Substitutions in a minibinder against a Haloarcula ArsR family regulator

The target is an ArsR family transcriptional regulator from Haloarcula, possibly just one domain of it.

Target sequence: METSIPDVIWDTGMDRVFEALFTRRRRMILFMLKQDSPRQIVDFLPRSVGAQSTETELRHDDLPRLASLAYINWDRAADEVSRGQRFDEIEPMLELLENHADELPDNWPQR

Starting binder: MKKLKVDLEKDGKKIKAELEIDDKKLLPDENSLVMQKYKGIQLFIMLEKNGEIEIVAVDEKGKVWDITEEKLEKN

Backbone model:
């Protein structure tokens, strides 16, 4: 079994990818933008009564973080979110996750 | 496995979805996101700490559908 850790895991670019994928809402936002862009913020909210707390978290945490990583553009005046300058850096990872989702352990590492 | 029943609606069209979800993938934490497709509609499903299920549904044309009912059956 090989035990070496590839240099790519220490790359600052991979740190950005991991940070962007860290929360489930960030993952959802990125997948939805991969499918279609631009989008209104309401597209990311559950369509049920009581979704107000989710909107606050999106506006104060996930959207600012993804924008600071340049994976999205957030036009605050229009409440519009689009693919950012660095979106092409994370898109291959999103495709990898999509295409191999059934191969990933539920609670990696499994045990 | 748990069964999730979701009623979807857009522009007068209604779809009743039944999904089987692995219990280990639907957890009340920041990292658990279930992504499943039903008849071409991509569902993003999240369990909140208070036990509520949050769902976002997007069709093949990128349009978001309303969730008029969701029910997670305990078995």
């Amino acid at each position: 079994m090989e035990t070496s850790i590839p240099d790519v895991i220490w790359d600052t670019g991979m740190d950005r990818v991991f940070e962007a994928l860290f929360t489930r809402r960030r993952r959802m936002i990125l997948f939805m933008l991969k499918q279609d862009s631009p989008r209104q913020i309401v597209d990311f909210l559950p369509r049920s009564v009581g979704a107000q707390s989710t909107e606050t978290e999106l506006r104060h945490d996930d959207l600012p973080r993804l924008a600071s990583l340049a994976y999205i553009n957030w036009d605050r005046a229009a409440d519009e979110v689009s693919r950012g300058q660095r979106f092409d850096e994370i898109e291959p990872m999103l495709e990898l996750l999509e295409n191999h989702a059934d191969e990933l352990p539920d609670n990696w590492p499994q045990r | 496995m748990k069964k999730l029943k979701v009623d979807l609606e857009k522009d007068g069209k209604k779809i009743k979805a039944e999904l089987e979800i692995d219990d280990k993938k639907l957890l009340p934490d920041e990292n658990s996101l279930v992504m499943q497709k039903y008849k071409g509609i991509q569902l993003f499903i999240m369990l909140e700490k208070n036990g509520e299920i949050e769902i976002v549904a997007v069709d093949e044309k990128g349009k978001v559908w309303d969730i008029t009912e969701e029910k997670l059956e305990k078995n």

All structures here are models, and computation alone decides whether a change strengthens, weakens or maintains binding.

The first mutant combines Asp29 to Tyr, in a binder loop, with Leu47 to Ile, on strand 4, and is predicted to be detrimental to binding relative to the template (the best design so far, here the starting one). Both original residues hydrogen-bond through their backbones to the target's Arg24, and neither replacement holds a steady contact. Binder Asn31 shifts its bond from target Arg27 to Arg24. Either new side chain might disturb the backbone arrangement that receives this arginine.

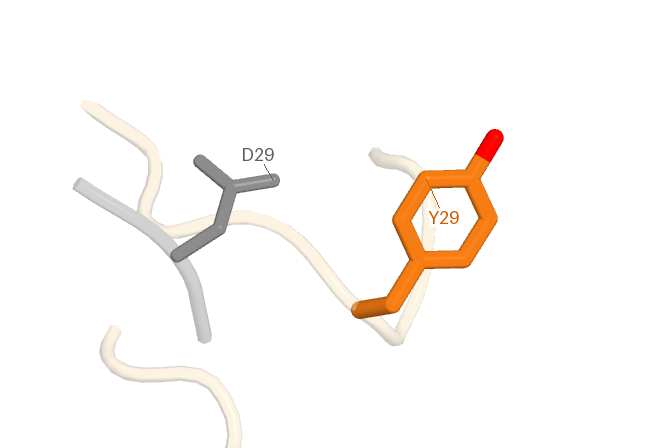
Asp29 to Tyr, with the old binder overlaid on the new pose, the old side chain gray and the new one orange; target residues, blue in these close-ups, are too distant to appear. Only one of the repeated predictions is pictured each time, with dashes for its possible hydrogen bonds; only those that persist from model to model count as bonds in the text.

Modeling suggests that with Leu27 to Gln in the loop and Val56 to His on strand 5, the binder gains affinity. Leu27 only grazes the target, and Gln27 has no stable partner. Val56 lies against the target's Met28 and Met32, whereas His56 keeps Met28 and reaches Leu45 and Pro46. The larger, flat ring plausibly covers this nonpolar patch better, though the substitutions are not tested separately here. Both enter the template.

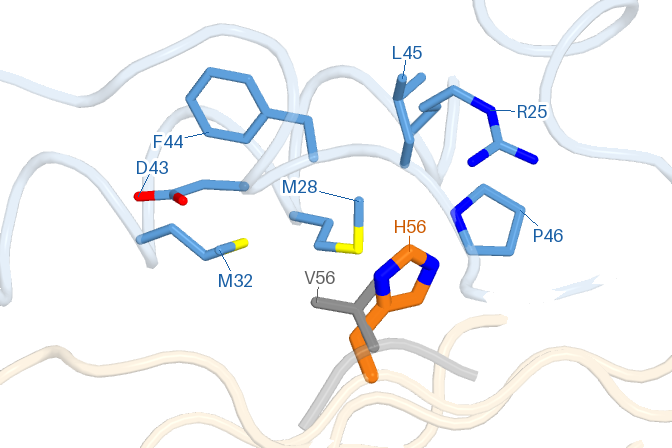
Val56 to His, with target Met28, Met32, Leu45 and Pro46.

Met35 to Arg on strand 3 plus Met46 to Phe on strand 4 is predicted to give a poorer binder than the template. Arg35 leaves the target's Phe31 for a salt bridge with Glu98. Phe46 keeps methionine's contacts with target Arg24 and Met28 and adds Arg25, while binder Asn31 loses its bond to Arg27. An exposed salt bridge may be poor compensation for nonpolar contact with an aromatic ring, but Phe46 could also be responsible.

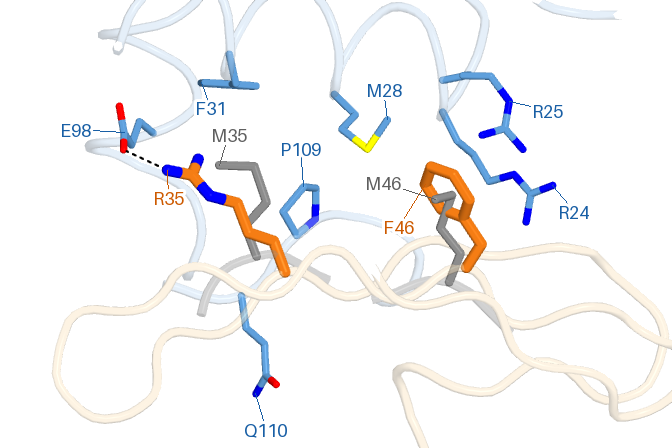
Met35 to Arg and Met46 to Phe, with target Arg24, Arg25, Met28, Phe31 and Glu98.

Glu30 to Asn, alone in the binder loop, is expected to benefit binding. The glutamate merely brushes the target's Arg24. Asparagine settles against Thr23 and forms a backbone-to-backbone hydrogen bond with Arg24. Since that bond involves no side chain, asparagine probably helps by favoring a loop shape that brings the main chains together. Asn30 is carried forward.

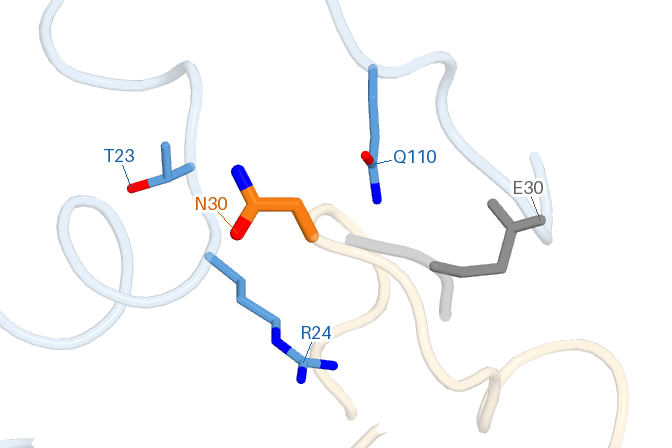
Glu30 to Asn, with the old binder overlaid on the new pose, beside target Thr23 and Arg24.

With Asn30 to Glu and His56 to Val, both returns to starting residues, the modeled binder loses affinity. Position 30 gives up the target's Thr23 and the main-chain bond to Arg24, and position 56 retreats from Leu45 and Pro46 to the Met28 and Met32 pair. This agrees with the earlier gains, although the change at 30 could account for it alone. The template stays.

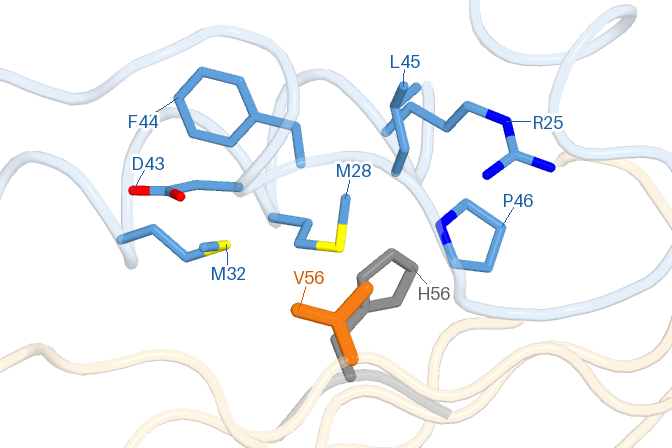
His56 to Val, with target Met28, Met32, Leu45 and Pro46.

Gln27 to Asp in the loop with Leu47 to Phe on strand 4 is expected to make a much poorer binder. Asp27 trades a glancing contact with the target's Arg24 for one with Asn107, and Phe47 preserves the backbone bond to Arg24. The larger changes are nearby: binder Asp29 and Asn30 lose their bonds to Arg24, and Asn31 its bond to Arg27. One substitution or both apparently unsettles the loop.

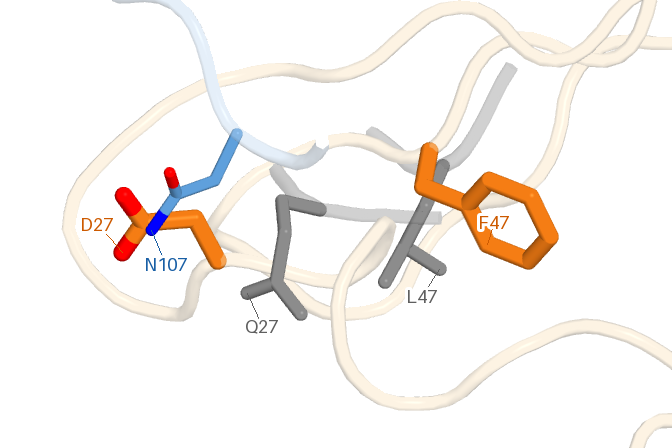
Leu47 to Phe and Gln27 to Asp, with target Asn107.

Asn30 to Leu is predicted to be strongly detrimental. Leucine is close to asparagine in size, yet it keeps neither the contact with the target's Thr23 nor the main-chain bond to Arg24. As the only substitution, it suggests that this loop position depends on asparagine's polarity or backbone preferences, which similar bulk cannot supply.

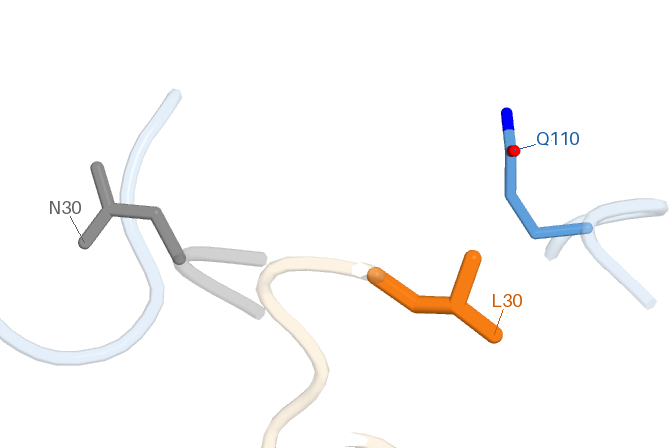
Asn30 to Leu, with the old binder overlaid on the new pose, near target Gln110.

Modeling indicates a large loss of affinity upon Gln27 to Thr and His56 to Val. Both residues at loop position 27 just skim the target's Arg24. On strand 5, valine again regains Met32 while letting go of Leu45 and Pro46. That is the more visible change, and it supports a role for histidine's reach, though threonine could be affecting the loop too.

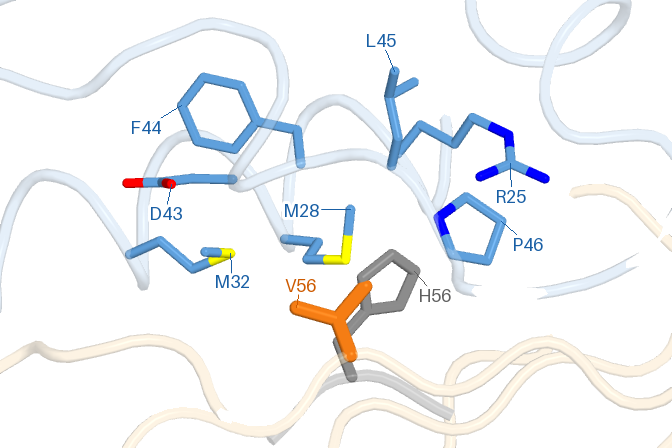
His56 to Val, with target Met28, Met32, Leu45 and Pro46.

Asn30 to Asp in the loop plus Glu54 to Ser on strand 5 is predicted to give a weaker binder than the template. Asp30 retains the main-chain bond to the target's Arg24 but loses Thr23. Ser54, short and uncharged, still touches Pro46 but cannot form the salt bridge to Arg25, and binder Glu48 loses its bridge to that arginine too. Strand 5 gains backbone bonds to target Arg47 and Ser48, which seemingly do not make up for these losses.

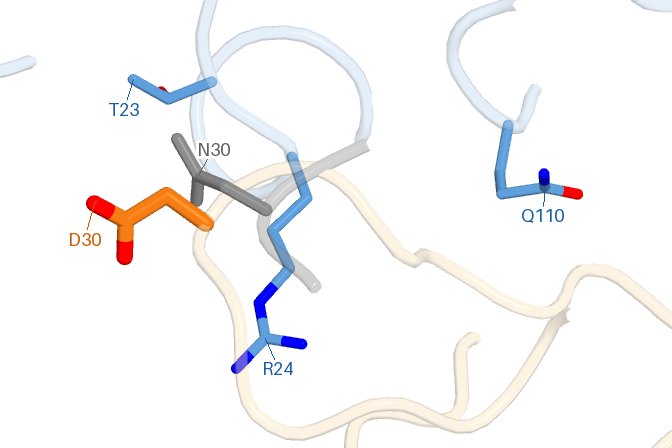
Asn30 to Asp, with target Thr23 and Arg24.

Asp29 to Tyr in the loop, paired with Val58 to His on strand 5, is expected to harm binding substantially. This time Tyr29 keeps the backbone bond to the target's Arg24. His58 stays against Met32 and exchanges valine's contact with Gln35 for a hydrogen bond to Arg39. The contacts do not explain so large a drop, and either substitution could be its source.

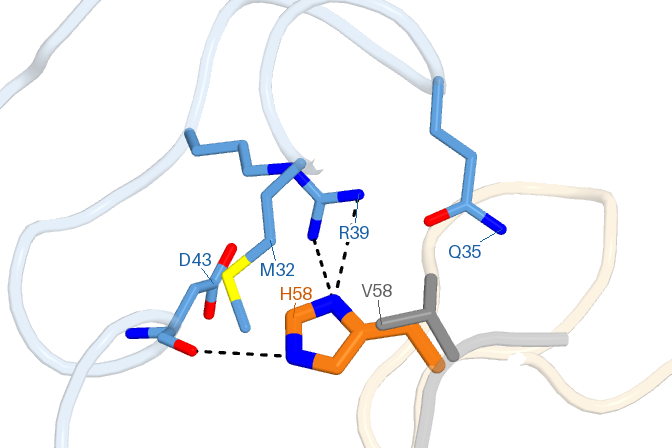
Val58 to His, with target Met32, Gln35 and Arg39.

After Ile67 to Arg on strand 6, the binder is predicted to retain about the same affinity. Either side chain makes only fleeting contact with the target's Arg47, which probably explains why an added positive charge is tolerated near it. Binder His56 shifts from Pro46 toward target Asp43 and Phe44 with no apparent net effect. The template keeps Ile67.

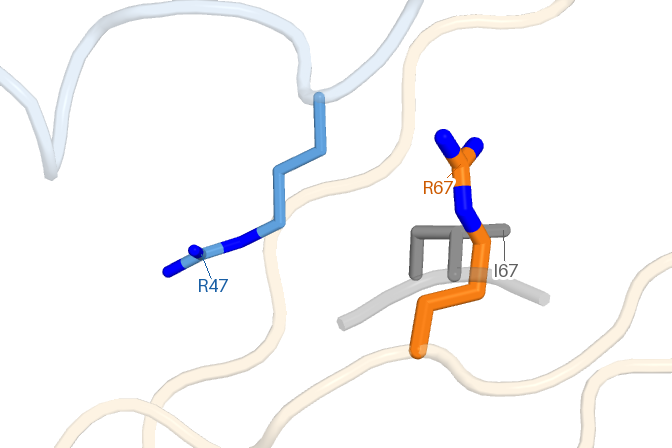
Ile67 to Arg, with target Arg47.

Asn31 to Met in the loop with Val58 to Tyr on strand 5 is computed to be a far weaker binder. Met31 keeps the backbone bond to the target's Arg27 and adds contact with Phe22, while Tyr58 touches Met32 and Gln35 as valine does. However, binder Leu33 parts from target Met28, binder Phe44 parts from Met32, and binder Asp59 loses its bond to Gln35. The larger side chains may prop the nonpolar surfaces apart.

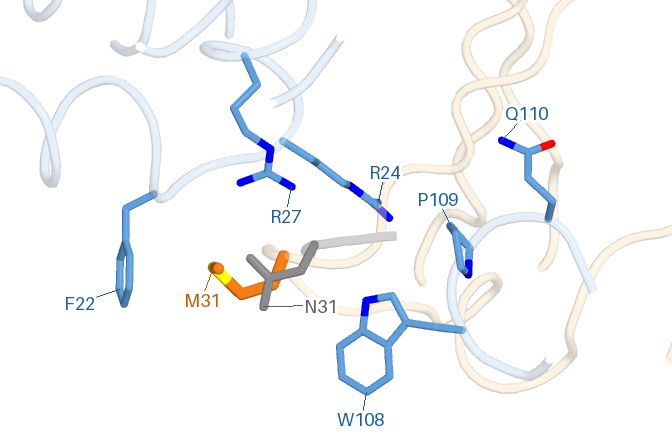
Asn31 to Met, with target Phe22, Arg24 and Arg27.

Asp29 to Tyr in the loop and Asp66 to Glu on strand 6 are together predicted to be very unfavorable for binding. Tyr29 keeps its backbone bond to the target's Arg24 and adds a hydrogen bond to the backbone of Asp106, and Glu66 preserves the salt bridge with Arg47. Elsewhere, binder Glu48, His56 and Asp59 lose their links to Arg25, Pro46 and Gln35, respectively, perhaps because the binder sits differently. Tyr29 has now accompanied a predicted loss with several partners, making it suspect without isolating it.

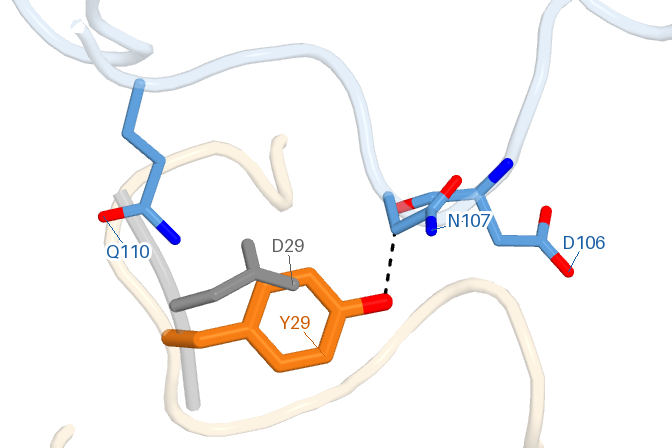
Asp29 to Tyr, with target Asp106, Asn107 and Gln110.

The models suggest that Asp29 to Glu in the loop plus Met46 to Leu on strand 4 costs the binder much of its affinity. Glu29 keeps the charge but loses the bond to the target's Arg24, as does neighboring Asn30. Met46 spans target Arg24, Arg25 and Met28, whereas the shorter, branched leucine reaches only Arg24. Both substitutions are chemically conservative, so exact shape seems to matter in at least one of these places.

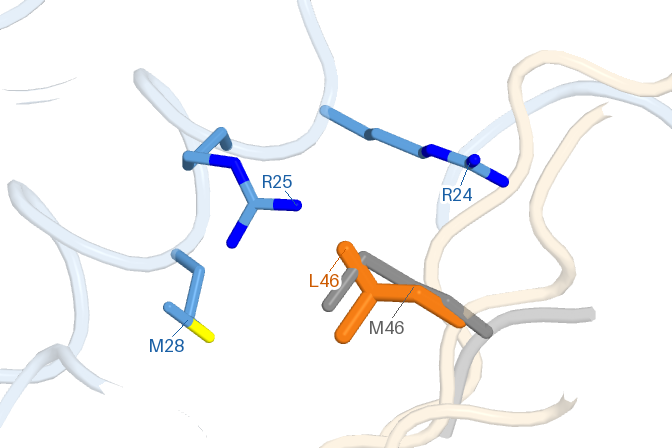
Met46 to Leu, with target Arg24, Arg25 and Met28.

Leu33 to Arg, in the binder loop, is expected to give a much poorer binder. Leucine rests against the target's Met28, and with arginine the complex cannot be modeled with any confidence, so there are no new contacts to interpret. A reasonable inference is that a long, positive side chain suits neither this nonpolar spot nor the nearby target Arg24 and Arg27.

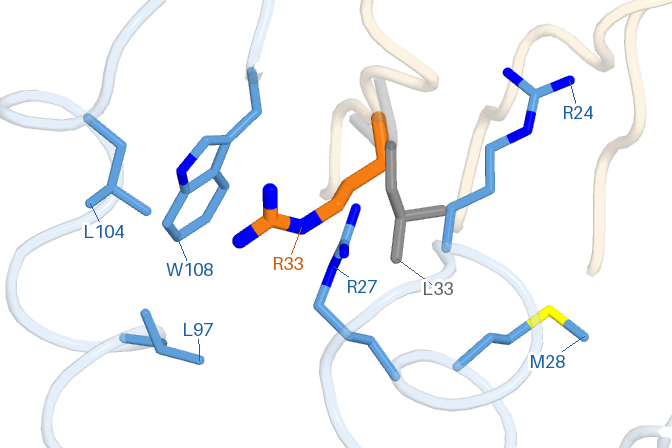
Leu33 to Arg, overlaid on the earlier design's pose, with target Arg24, Arg27, Met28, Leu97, Leu104 and Trp108.

Lys25 to Asp in the loop with Glu70 to Gln on strand 6 is predicted to favor binding. Lys25 forms a salt bridge with the target's Asp102, while Asp25 instead lies against Arg111 and pairs with its charge. Binder Asp22 also no longer sits close to the like-charged Asp106. Position 70 has no lasting contact before or after, so Asp25 is the more plausible contributor, though it is not isolated. Both join the template.

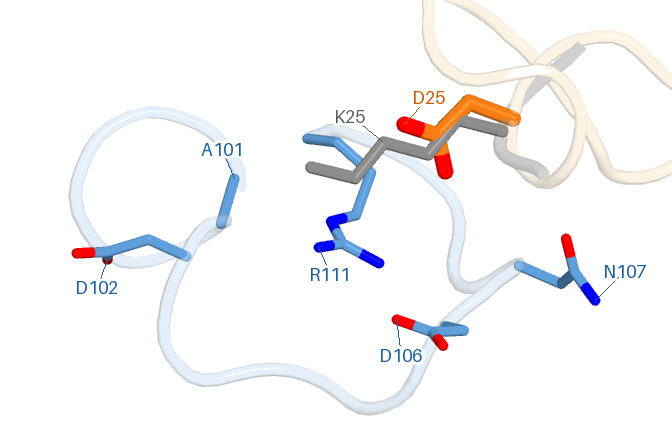
Lys25 to Asp, with target Asp102, Asp106 and Arg111.

With Lys24 to Val in the loop, the modeled affinity is essentially unchanged. Valine still touches the target's Asp106 but lacks lysine's salt bridge to it. That bridge is probably worth little, as is common for charge pairs at the wet rim of an interface. The template keeps Lys24.

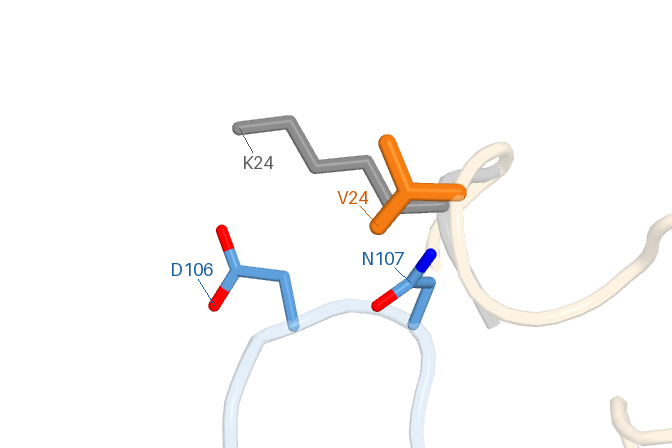
Lys24 to Val, with target Asp106 and Asn107.

Glu20 to Leu on strand 2 with His56 to Val on strand 5 is predicted to be far weaker than the template. Neither residue at 20 engages the target steadily, and Val56 once more swaps target Leu45 and Pro46 for Met32. Binder Gln27, Asp29 and Asn30 all lose their backbone bonds to Arg24, although Asn31 gains bonds to the target's main chain. Why the loop shifts is unclear, but every return to Val56, always with another substitution, comes with a predicted loss.

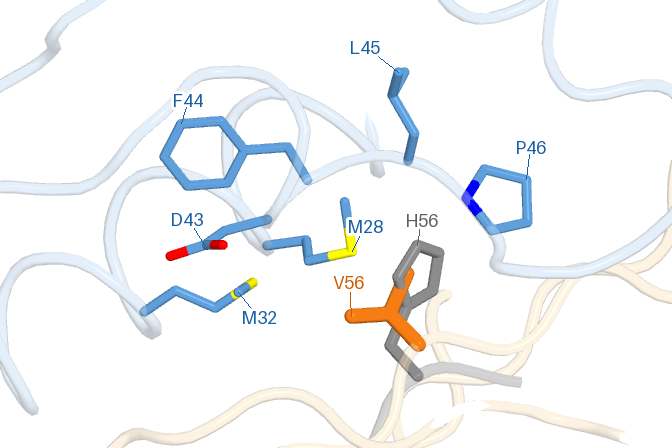
His56 to Val, with target Met28, Met32, Leu45 and Pro46.

The best design overall carries Lys25 to Asp, Leu27 to Gln, Glu30 to Asn, Val56 to His and Glu70 to Gln. It is predicted to bind far better than the starting design, and its interface is modeled with confidence.

Final binder: MKKLKVDLEKDGKKIKAELEIDDKDLQPDNNSLVMQKYKGIQLFIMLEKNGEIEIHAVDEKGKVWDITEQKLEKN

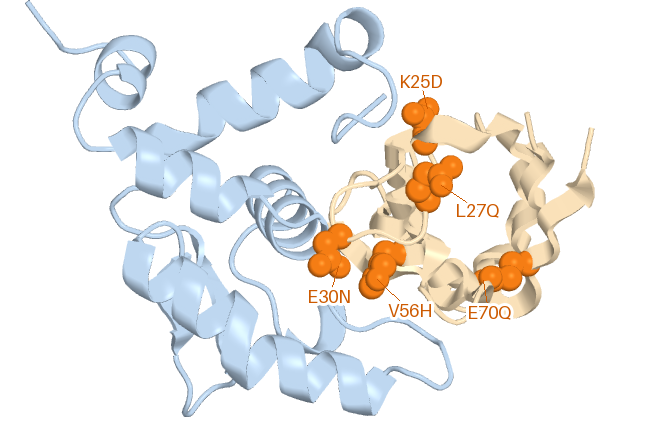
The whole final complex, with the target pale blue, the binder pale orange and the side chains that differ from the start as orange spheres.

For this target, the predictions favor a binder that surrounds Arg24 with backbone hydrogen bonds, here from binder positions 27, 29, 30, 32 and 47, while position 31 holds Arg27. Asparagine at 30 has the most direct support, and keeping Asp29 and Leu47 looks prudent. Next to that, the target's Met28, Phe31 and Met32 call for closely fitting nonpolar side chains: binder Leu33, Met35, Phe44, Met46 and a compact Val58, with the His56 ring extending to Leu45 and Pro46. Around the edge, the models favor acidic binder residues facing target arginines: Glu48 and Glu54 for Arg25, Asp66 for Arg47 and Asp25 for Arg111. Binder positions 24 and 67 appear tolerant.

The clearest things to avoid are leucine at 30 and arginine at 33. Paired substitutions also argue, less directly, against tyrosine at 29, large rings at 58, valine at 56, and trading away Met35, Met46 or Glu54. In these models, a new contact seldom pays if the loop's hold on Arg24 or the nonpolar fit loosens in return.